# Designing a minibinder for a Mucilaginibacter HPt domain

The surface that the binder covers is mostly helical, a mix of nonpolar, polar and charged side chains with a short stretch of loop. It belongs to a Mucilaginibacter protein containing an HPt (histidine-containing phosphotransfer) domain.

Target sequence: MSYSKPYNLAMIYAISDNNQEFFEQLISVFADTISKDNELLKETAVKGDWREVGQLAHKMKSSIGHFQVDVLKDTILQLEHYQNSSPDELNAHVRELDRVINDVLVNLKAEFPEIFNQ

Starting minibinder, 93 residues: SDLIEMIAKLLAAALISKDPEKRLFALEFILDSFLGEDEKKEAAKALEIVFENANESKEEILRKVRKELKGASEKVRRLVLSALKELFKLREQ

Modelled complex:
Amino acid sequence: MSYSKPYNLAMIYAISDNNQEFFEQLISVFADTISKDNELLKETAVKGDWREVGQLAHKMKSSIGHFQVDVLKDTILQLEHYQNSSPDELNAHVRELDRVINDVLVNLKAEFPEIFNQ
Amino acid sequence: SDLIEMIAKLLAAALISKDPEKRLFALEFILDSFLGEDEKKEAAKALEIVFENANESKEEILRKVRKELKGASEKVRRLVLSALKELFKLREQ
């Protein structure tokens, strides 16, 4: 059985330079920000405002990259460049983004319960 | 309020790092994560003042940073000034 986590924290560990508090704060800020951005992106997609979806996707692309959520690499680019896709295709990308972001959050909470238990 | 304060503490922790490469990478990550492109440029210009004036008093650094931020958005001003306040606390420890 071969499971891989939906992220890779190698870059985050490197930035943290053995500072555990800083590392945990980066995780907490990432989780809070990506969760809020995903919820706003879904709300924006329901309204059909694909230009604003693209701007949100552009913002999210950096942190997704730094946390190496590699499965989302194509999805986030397709949403950023929304003009290249039909609304049906874009909605499918929104659903994939939501699925993977929730998987990321579940895995981070399982790996770092002390960060997320208040 | 809560988010800006949390990000400001992260920026302060990054700014105190003595490894310039790790400092730059962490700053870029943090700014990229929370600011739009224009806001990021505003914040970066203000934070450069800290490095350009490393040997000056905190009062002089704050004066120069406030002057640089007069045209910046309220979000950027709050973030940068809070980060500097946290940085100076860390340096005094």
């Amino acid at each position: 059985m071969s499971y891989s986590k939906p992220y890779n924290l190698a870059m985050i560990y490197a930035i943290s330079d053995n500072n555990q508090e800083f590392f945990e704060q980066l995780i907490s800020v990432f989780a809070d920000t990506i969760s809020k951005d995903n919820e706003l992106l879904k709300e924006t997609a329901v309204k059909g405002d694909w230009r604003e979806v693209g701007q949100l996707a552009h913002k999210m692309k950096s942190s997704i990259g730094h946390f190496q959520v590699d499965v989302l690499k194509d999805t986030i680019l397709q949403l950023e460049h929304y003009q290249n896709s039909s609304p049906d295709e874009l909605n499918a990308h929104v659903r994939e983004l939501d699925r993977v972001i929730n998987d990321v959050l579940v895995n981070l909470k399982a790996e770092f319960p002390e960060i997320f238990n208040q | 309020s809560d988010l800006i304060e949390m990000i400001a503490k992260l920026l302060a922790a990054a700014l105190i790092s003595k490894d310039p490469e790790k400092r730059l990478f962490a700053l870029e990550f943090i700014l990229d994560s929370f600011l739009g492109e224009d806001e990021k440029k505003e914040a970066a210009k203000a934070l450069e003042i800290v490095f350009e004036n490393a040997n000056e008093s905190k009062e002089e650094i704050l004066r120069k940073v406030r002057k640089e931020l007069k045209g910046a958005s309220e979000k950027v001003r709050r973030l940068v000034l809070s980060a500097l306040k946290e940085l100076f606390k860390l340096r005094e420890q």

None of these binders has been made or assayed, so every structure and binding effect is a prediction. Each design is built on, and compared with, the best one so far, called the template. The first template is the starting sequence, which cannot be placed reliably on the target.

## The binder's first two helices

Problem: L10E replaces a leucine in binder helix 1 with negatively charged glutamate. The contacts of Leu10 are unknown. What happens to predicted affinity?

Solution: It decreases, and the change is dropped. The design still has no dependable position on the target, so contacts cannot explain the result. Charge may be unwelcome at this site.

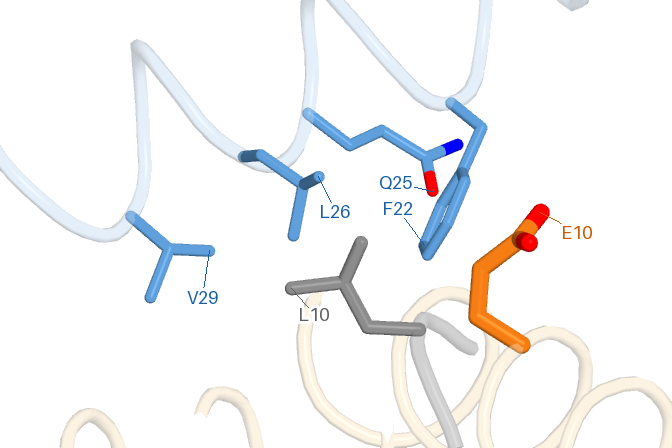
L10E, with the old side chain in gray, the new one in orange, and target Phe22, Gln25, Leu26 and Val29 in blue. Only one of the repeated predictions is pictured each time, with dashes for its possible hydrogen bonds; some don't hold up in repeat predictions, and the text doesn't count them.

Problem: M6Y puts an aromatic ring in place of a flexible methionine in binder helix 1, whose partners are also unknown. How does the design fare?

Solution: It is a poorer predicted binder, and the template stays. Its placement is uncertain, so it is only a guess that the rigid ring is harder to accommodate.

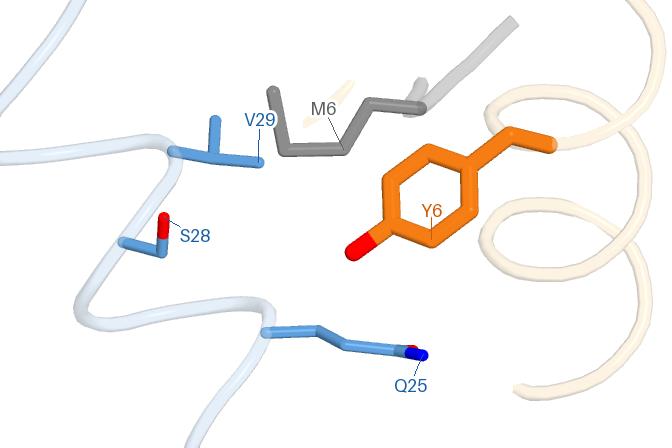
M6Y, shown with target Gln25, Ser28 and Val29.

Problem: M6L exchanges the same methionine for leucine, which is branched and nonpolar. What follows?

Solution: Predicted affinity is about the same, and methionine is retained. No clear binding mode emerges. Together, the two changes suggest that binder position 6 accepts a similarly sized side chain more readily than a tyrosine ring.

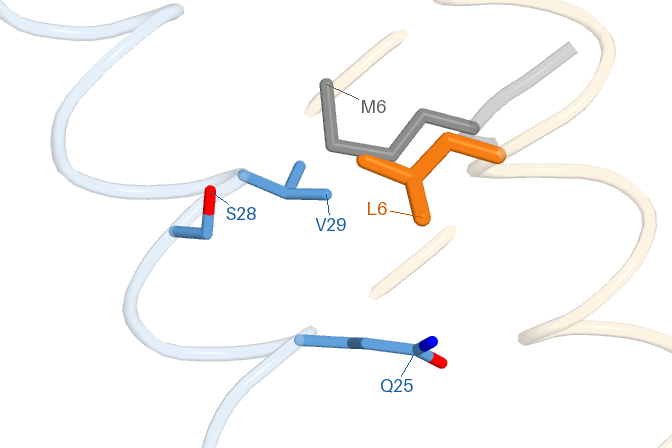
M6L, shown with target Gln25, Ser28 and Val29.

Problem: S33Q lengthens a small polar side chain in binder helix 2, where no contacts can be assigned. Does predicted binding shift?

Solution: Hardly at all, so serine stays. This design cannot be positioned reliably either, which leaves little to infer about the extra length.

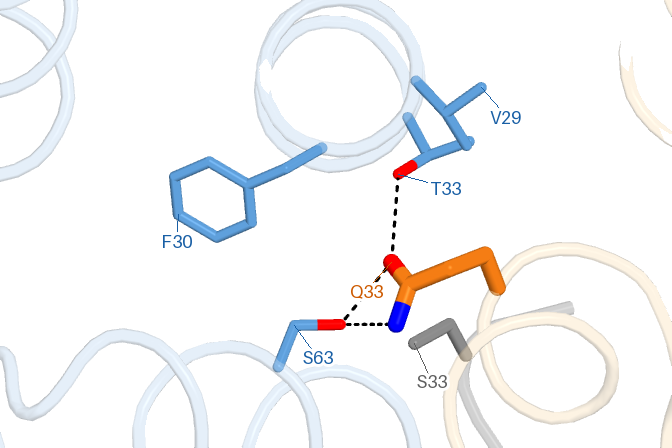
S33Q, with target Val29, Phe30, Thr33 and Ser63.

Problem: L10F makes binder Leu10, still without known partners, larger and aromatic. What is the effect?

Solution: The design is predicted to bind more weakly and is set aside. Its contacts are unresolved. Since glutamate and phenylalanine both fall short of leucine, size or shape may matter here as well as polarity.

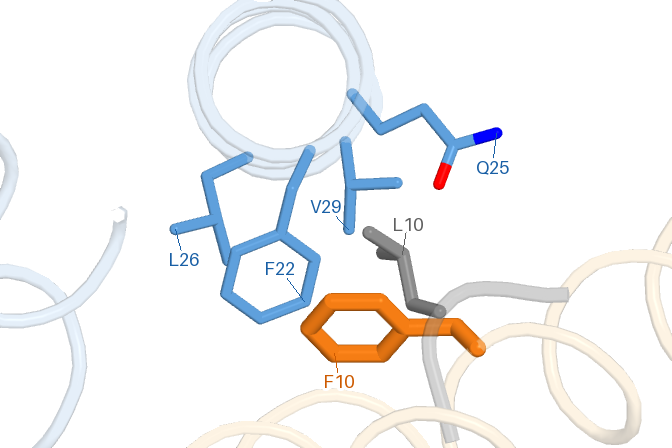
L10F, with target Phe22, Gln25, Leu26 and Val29.

Problem: F25T trades a phenylalanine in binder helix 2, its contacts unknown, for the small, partly polar threonine. How does this compare with the template?

Solution: Predicted affinity increases greatly, and the F25T design becomes the template. The binder now takes up a well-defined position, with its Thr25 against target Ile15. One plausible reading is that the phenylalanine ring obstructs this arrangement, whereas threonine lets the helix approach and still offers a methyl group to the isoleucine.

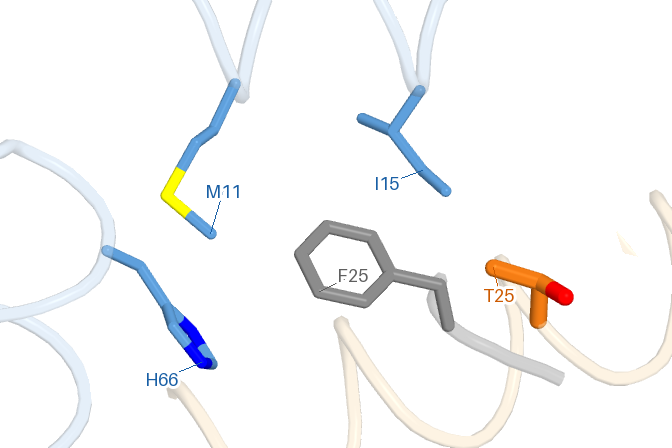
F25T, with target Met11, Ile15 and His66.

## The loops and the end of binder helix 2

Problem: S17V places a nonpolar, branched residue in a binder loop, where Ser17 makes no consistent contact with the target. What is the outcome?

Solution: This is a poorer predicted binder, so serine remains. Binder Val17 rests against target Asp17, a poor chemical match for a hydrocarbon. Elsewhere, binder Ala26 and Phe29 gain contacts, but binder Met6 leaves target Ser28, and binder Asp32 loses its hydrogen bond and packing with target His66. The losses may outweigh the gains.

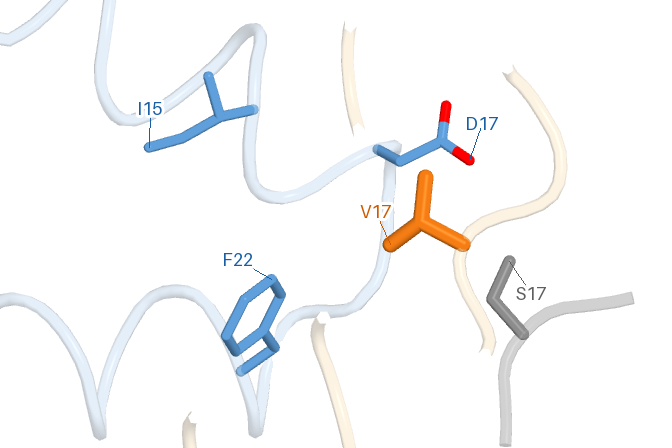
S17V, with target Ile15, Asp17 and Phe22.

Problem: D32G removes the side chain of binder Asp32, which lies against target His66 and forms a hydrogen bond with it. How does predicted affinity respond?

Solution: It decreases, and aspartate is kept. Binder Gly32 only grazes target Lys59 and Ser62. Binder Phe29 shifts from target Ile12 and Ile15 toward Phe30, Ser63 and Phe67, and binder Met6 loses target Ser28. The missing hydrogen bond is a likely cause, and glycine may also loosen the helix.

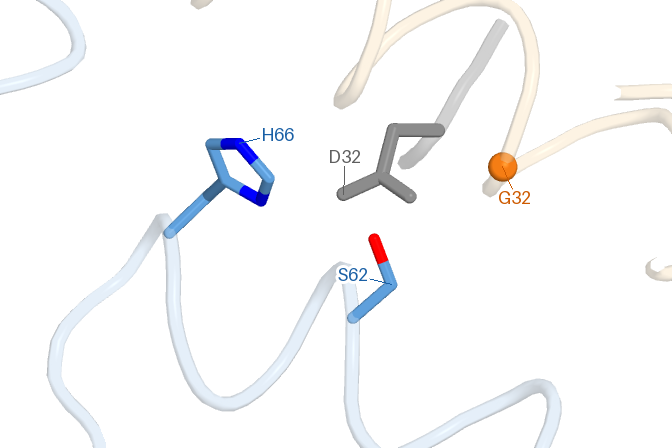
D32G, with target Ser62 and His66.

Problem: L35A shortens a leucine in a binder loop that just brushes target Lys59. What does this do?

Solution: The design is predicted to bind much more weakly and is discarded. It no longer has a dependable placement. Such a faint contact does not explain so large an effect; perhaps Leu35 supports the binder's own fold.

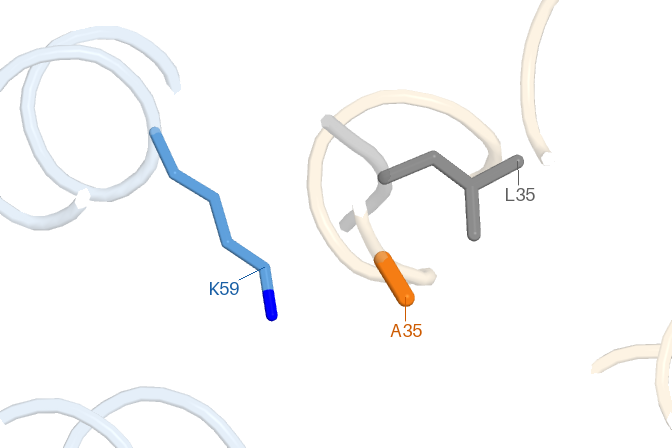
L35A, shown with target Lys59.

## The start of binder helix 1

Problem: I7V trims one carbon from binder Ile7, which sits against target Val29. How does the design compare?

Solution: Predicted affinity decreases sharply, so isoleucine stays. Valine still reaches target Val29, but contacts along helix 2 rearrange. Binder Phe29 exchanges target Ile12 and Ile15 for Ser63 and Phe67, while binder Ala26 replaces binder Ile30 against target Phe22. Ile7 may help set how the binder's helices lie together, though the contacts do not account for the size of the drop.

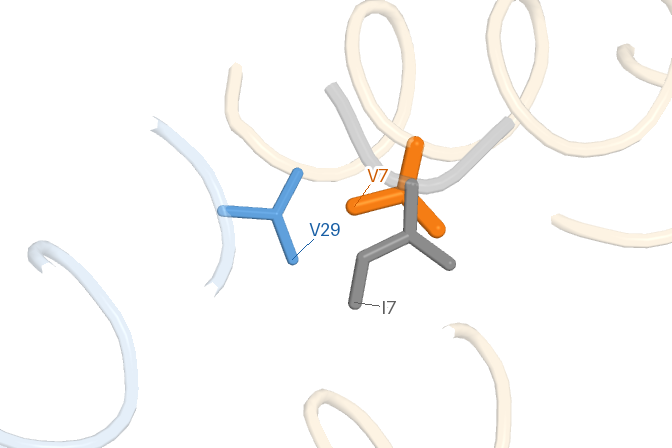
I7V, shown with target Val29.

Problem: L3Y introduces tyrosine at binder Leu3, which touches target Asp32. What is the predicted effect?

Solution: The result is a far poorer predicted binder, and leucine is retained. Tyrosine touches both Asp32 and Thr33 of the target, and binder Ala26 and Phe29 gain contacts. However, binder Met6 loses target Ser28, and the binder's own Asp32 loses its hold on target His66. The larger ring may nudge the binder out of its preferred position.

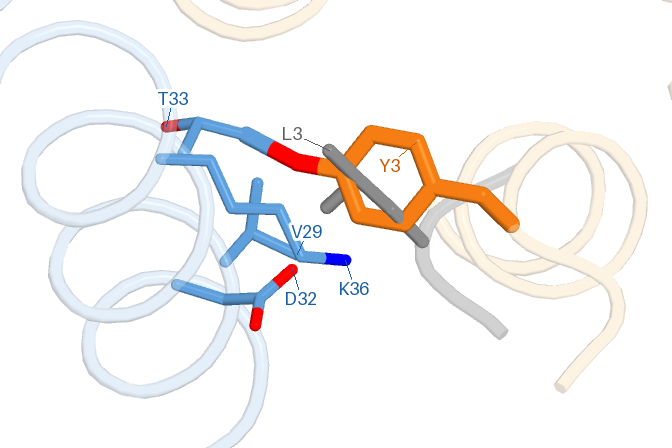
L3Y, with target Val29, Asp32, Thr33 and Lys36.

## The face of binder helix 2

Problem: K22L substitutes leucine for binder Lys22, which lies against target Asp17 and forms a salt bridge with it. What happens?

Solution: A large decrease in predicted affinity rules the change out. The binder can no longer be located reliably on the target. Leucine cannot pair with a carboxylate, so the salt bridge probably helps anchor helix 2 at the target's loop.

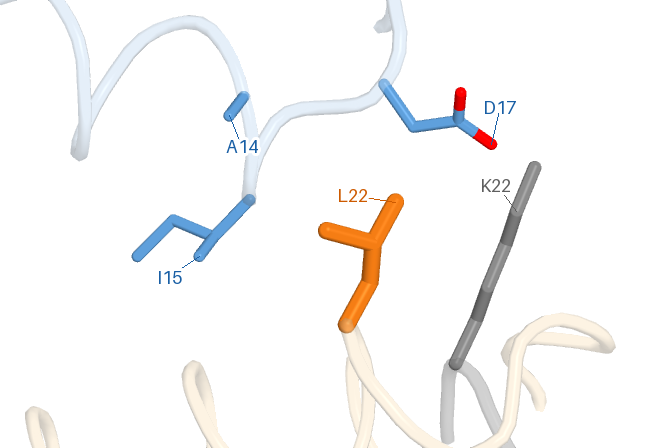
K22L, with target Ala14, Ile15 and Asp17.

Problem: F29W enlarges the aromatic side chain of binder Phe29, which contacts target Ile12, Ile15 and His66. How does the design fare?

Solution: It is predicted to bind far more weakly, and phenylalanine stays. With no settled binding mode, there are no new contacts to read. Tryptophan's double ring may be too large for the space among these target residues.

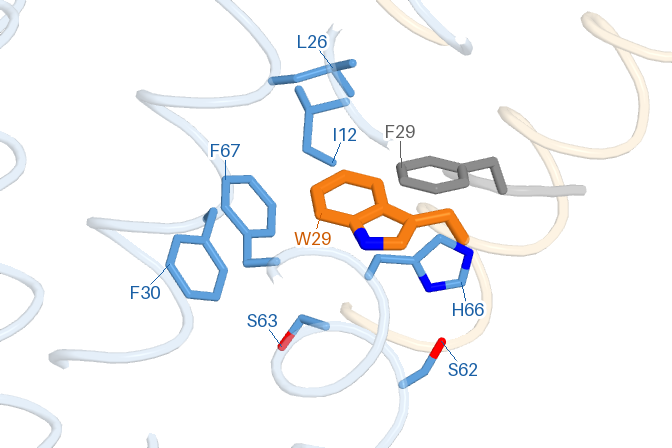
F29W, with target residues including Ile12, Leu26, Phe30, His66 and Phe67.

## Binder helix 1 beside target Phe22

Problem: L10K brings a positive charge to binder Leu10, which in this template nestles among target Phe22, Gln25, Leu26 and Val29. What is the result?

Solution: This is a much poorer predicted binder and is not carried forward. Its position on the target becomes uncertain. Burying a charge in a mostly nonpolar patch is probably costly, which would also fit the earlier glutamate result.

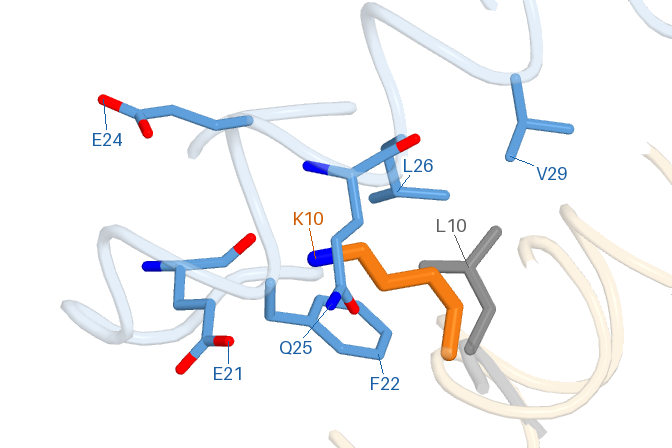
L10K laid onto the template's pose, with target Glu21, Phe22, Glu24, Gln25, Leu26 and Val29.

Problem: A13F adds a phenyl ring to binder Ala13, which touches target Phe22. What does predicted affinity do?

Solution: It increases greatly, and A13F/F25T becomes the template. Binder Phe13 lies against both Glu21 and Phe22 of the target. Binder Lys9 gains a salt bridge with target Glu21 and a contact with target Gln25, to which binder Met6 now makes a backbone hydrogen bond. Binder Thr25 and Ala26 lose target Ile15, and binder Phe34 loses target Leu26. The ring probably covers surface that alanine leaves open and seats helix 1 so that the polar pairs can form.

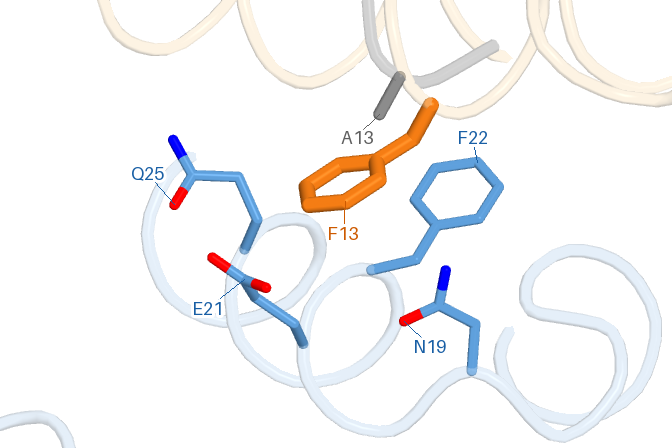
A13F, with target Asn19, Glu21, Phe22 and Gln25.

Problem: L10A cuts the side chain of binder Leu10, still among target Phe22, Gln25, Leu26 and Val29, to a methyl group. How does this compare?

Solution: Predicted affinity is essentially unchanged, and the template keeps leucine. Alanine makes only glancing contact with target Phe22, Gln25 and Val29. Binder Ile7, Phe13 and Lys22 pick up target Val29, Asn19 and Ala14, respectively, while binder Phe29 and Ile30 lose some nonpolar contacts. Neighbors may compensate for a small residue more easily than they accommodate charge or bulk, although those other changes are made on different templates.

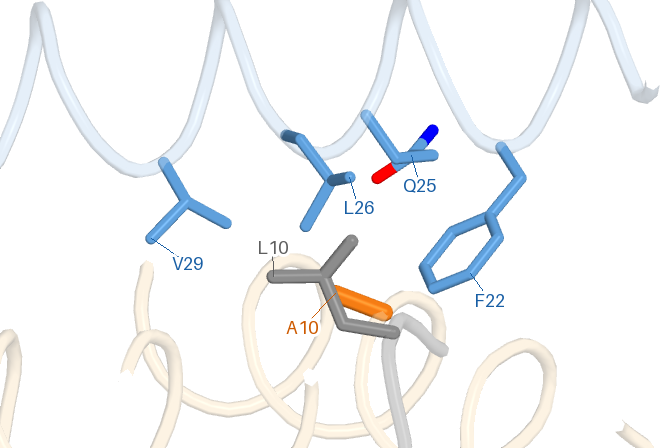
L10A, with target Phe22, Gln25, Leu26 and Val29.

## The whole interface

The best design overall carries A13F/F25T. It is predicted to bind far more tightly than the start, and its interface is modelled with confidence.

Final sequence: SDLIEMIAKLLAFALISKDPEKRLTALEFILDSFLGEDEKKEAAKALEIVFENANESKEEILRKVRKELKGASEKVRRLVLSALKELFKLREQ

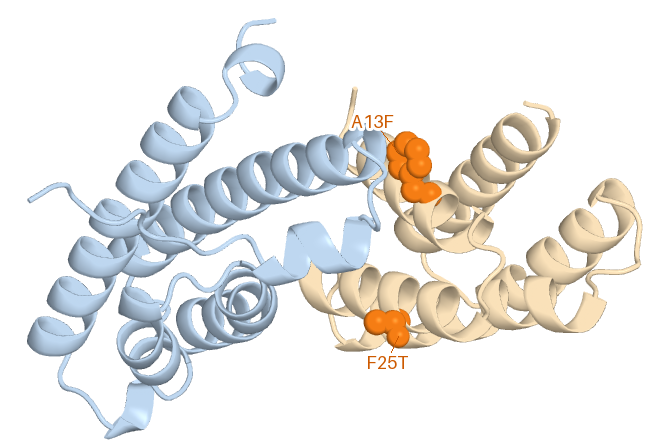
The final complex, with the target in pale blue, the binder in pale orange and the A13F/F25T side chains as orange spheres.

## What this target wants from a binder

On binder helix 1, the predictions favor phenylalanine at position 13, against target Glu21 and Phe22, with binder Lys9 nearby to pair with that glutamate. Position 10 suits an uncharged aliphatic residue: leucine serves, and so does alanine when Phe13 is present. Binder Leu3 and Met6 cover target Ser28, Val29 and Thr33, and isoleucine is preferred to valine at binder position 7.

On binder helix 2, they favor lysine at 22 for target Asp17, phenylalanine at 29 for target Ile12, Ile15 and His66, and aspartate at 32 for hydrogen bonds to target Ser62 and His66. Threonine is much preferred to phenylalanine at 25, probably for its smaller size, since its target contact is absent from the final design. Binder Ile30, Ser33 and Phe34 complete the modelled interface, though these designs say little about their alternatives.

The predictions argue against charge at binder position 10, tyrosine at 3 or 6, phenylalanine at 10, and tryptophan at 29. They also disfavor stripping the charged side chains from binder positions 22 and 32, and placing valine at 17 or alanine at 35 in the binder's loops, even though the original loop residues scarcely meet the target.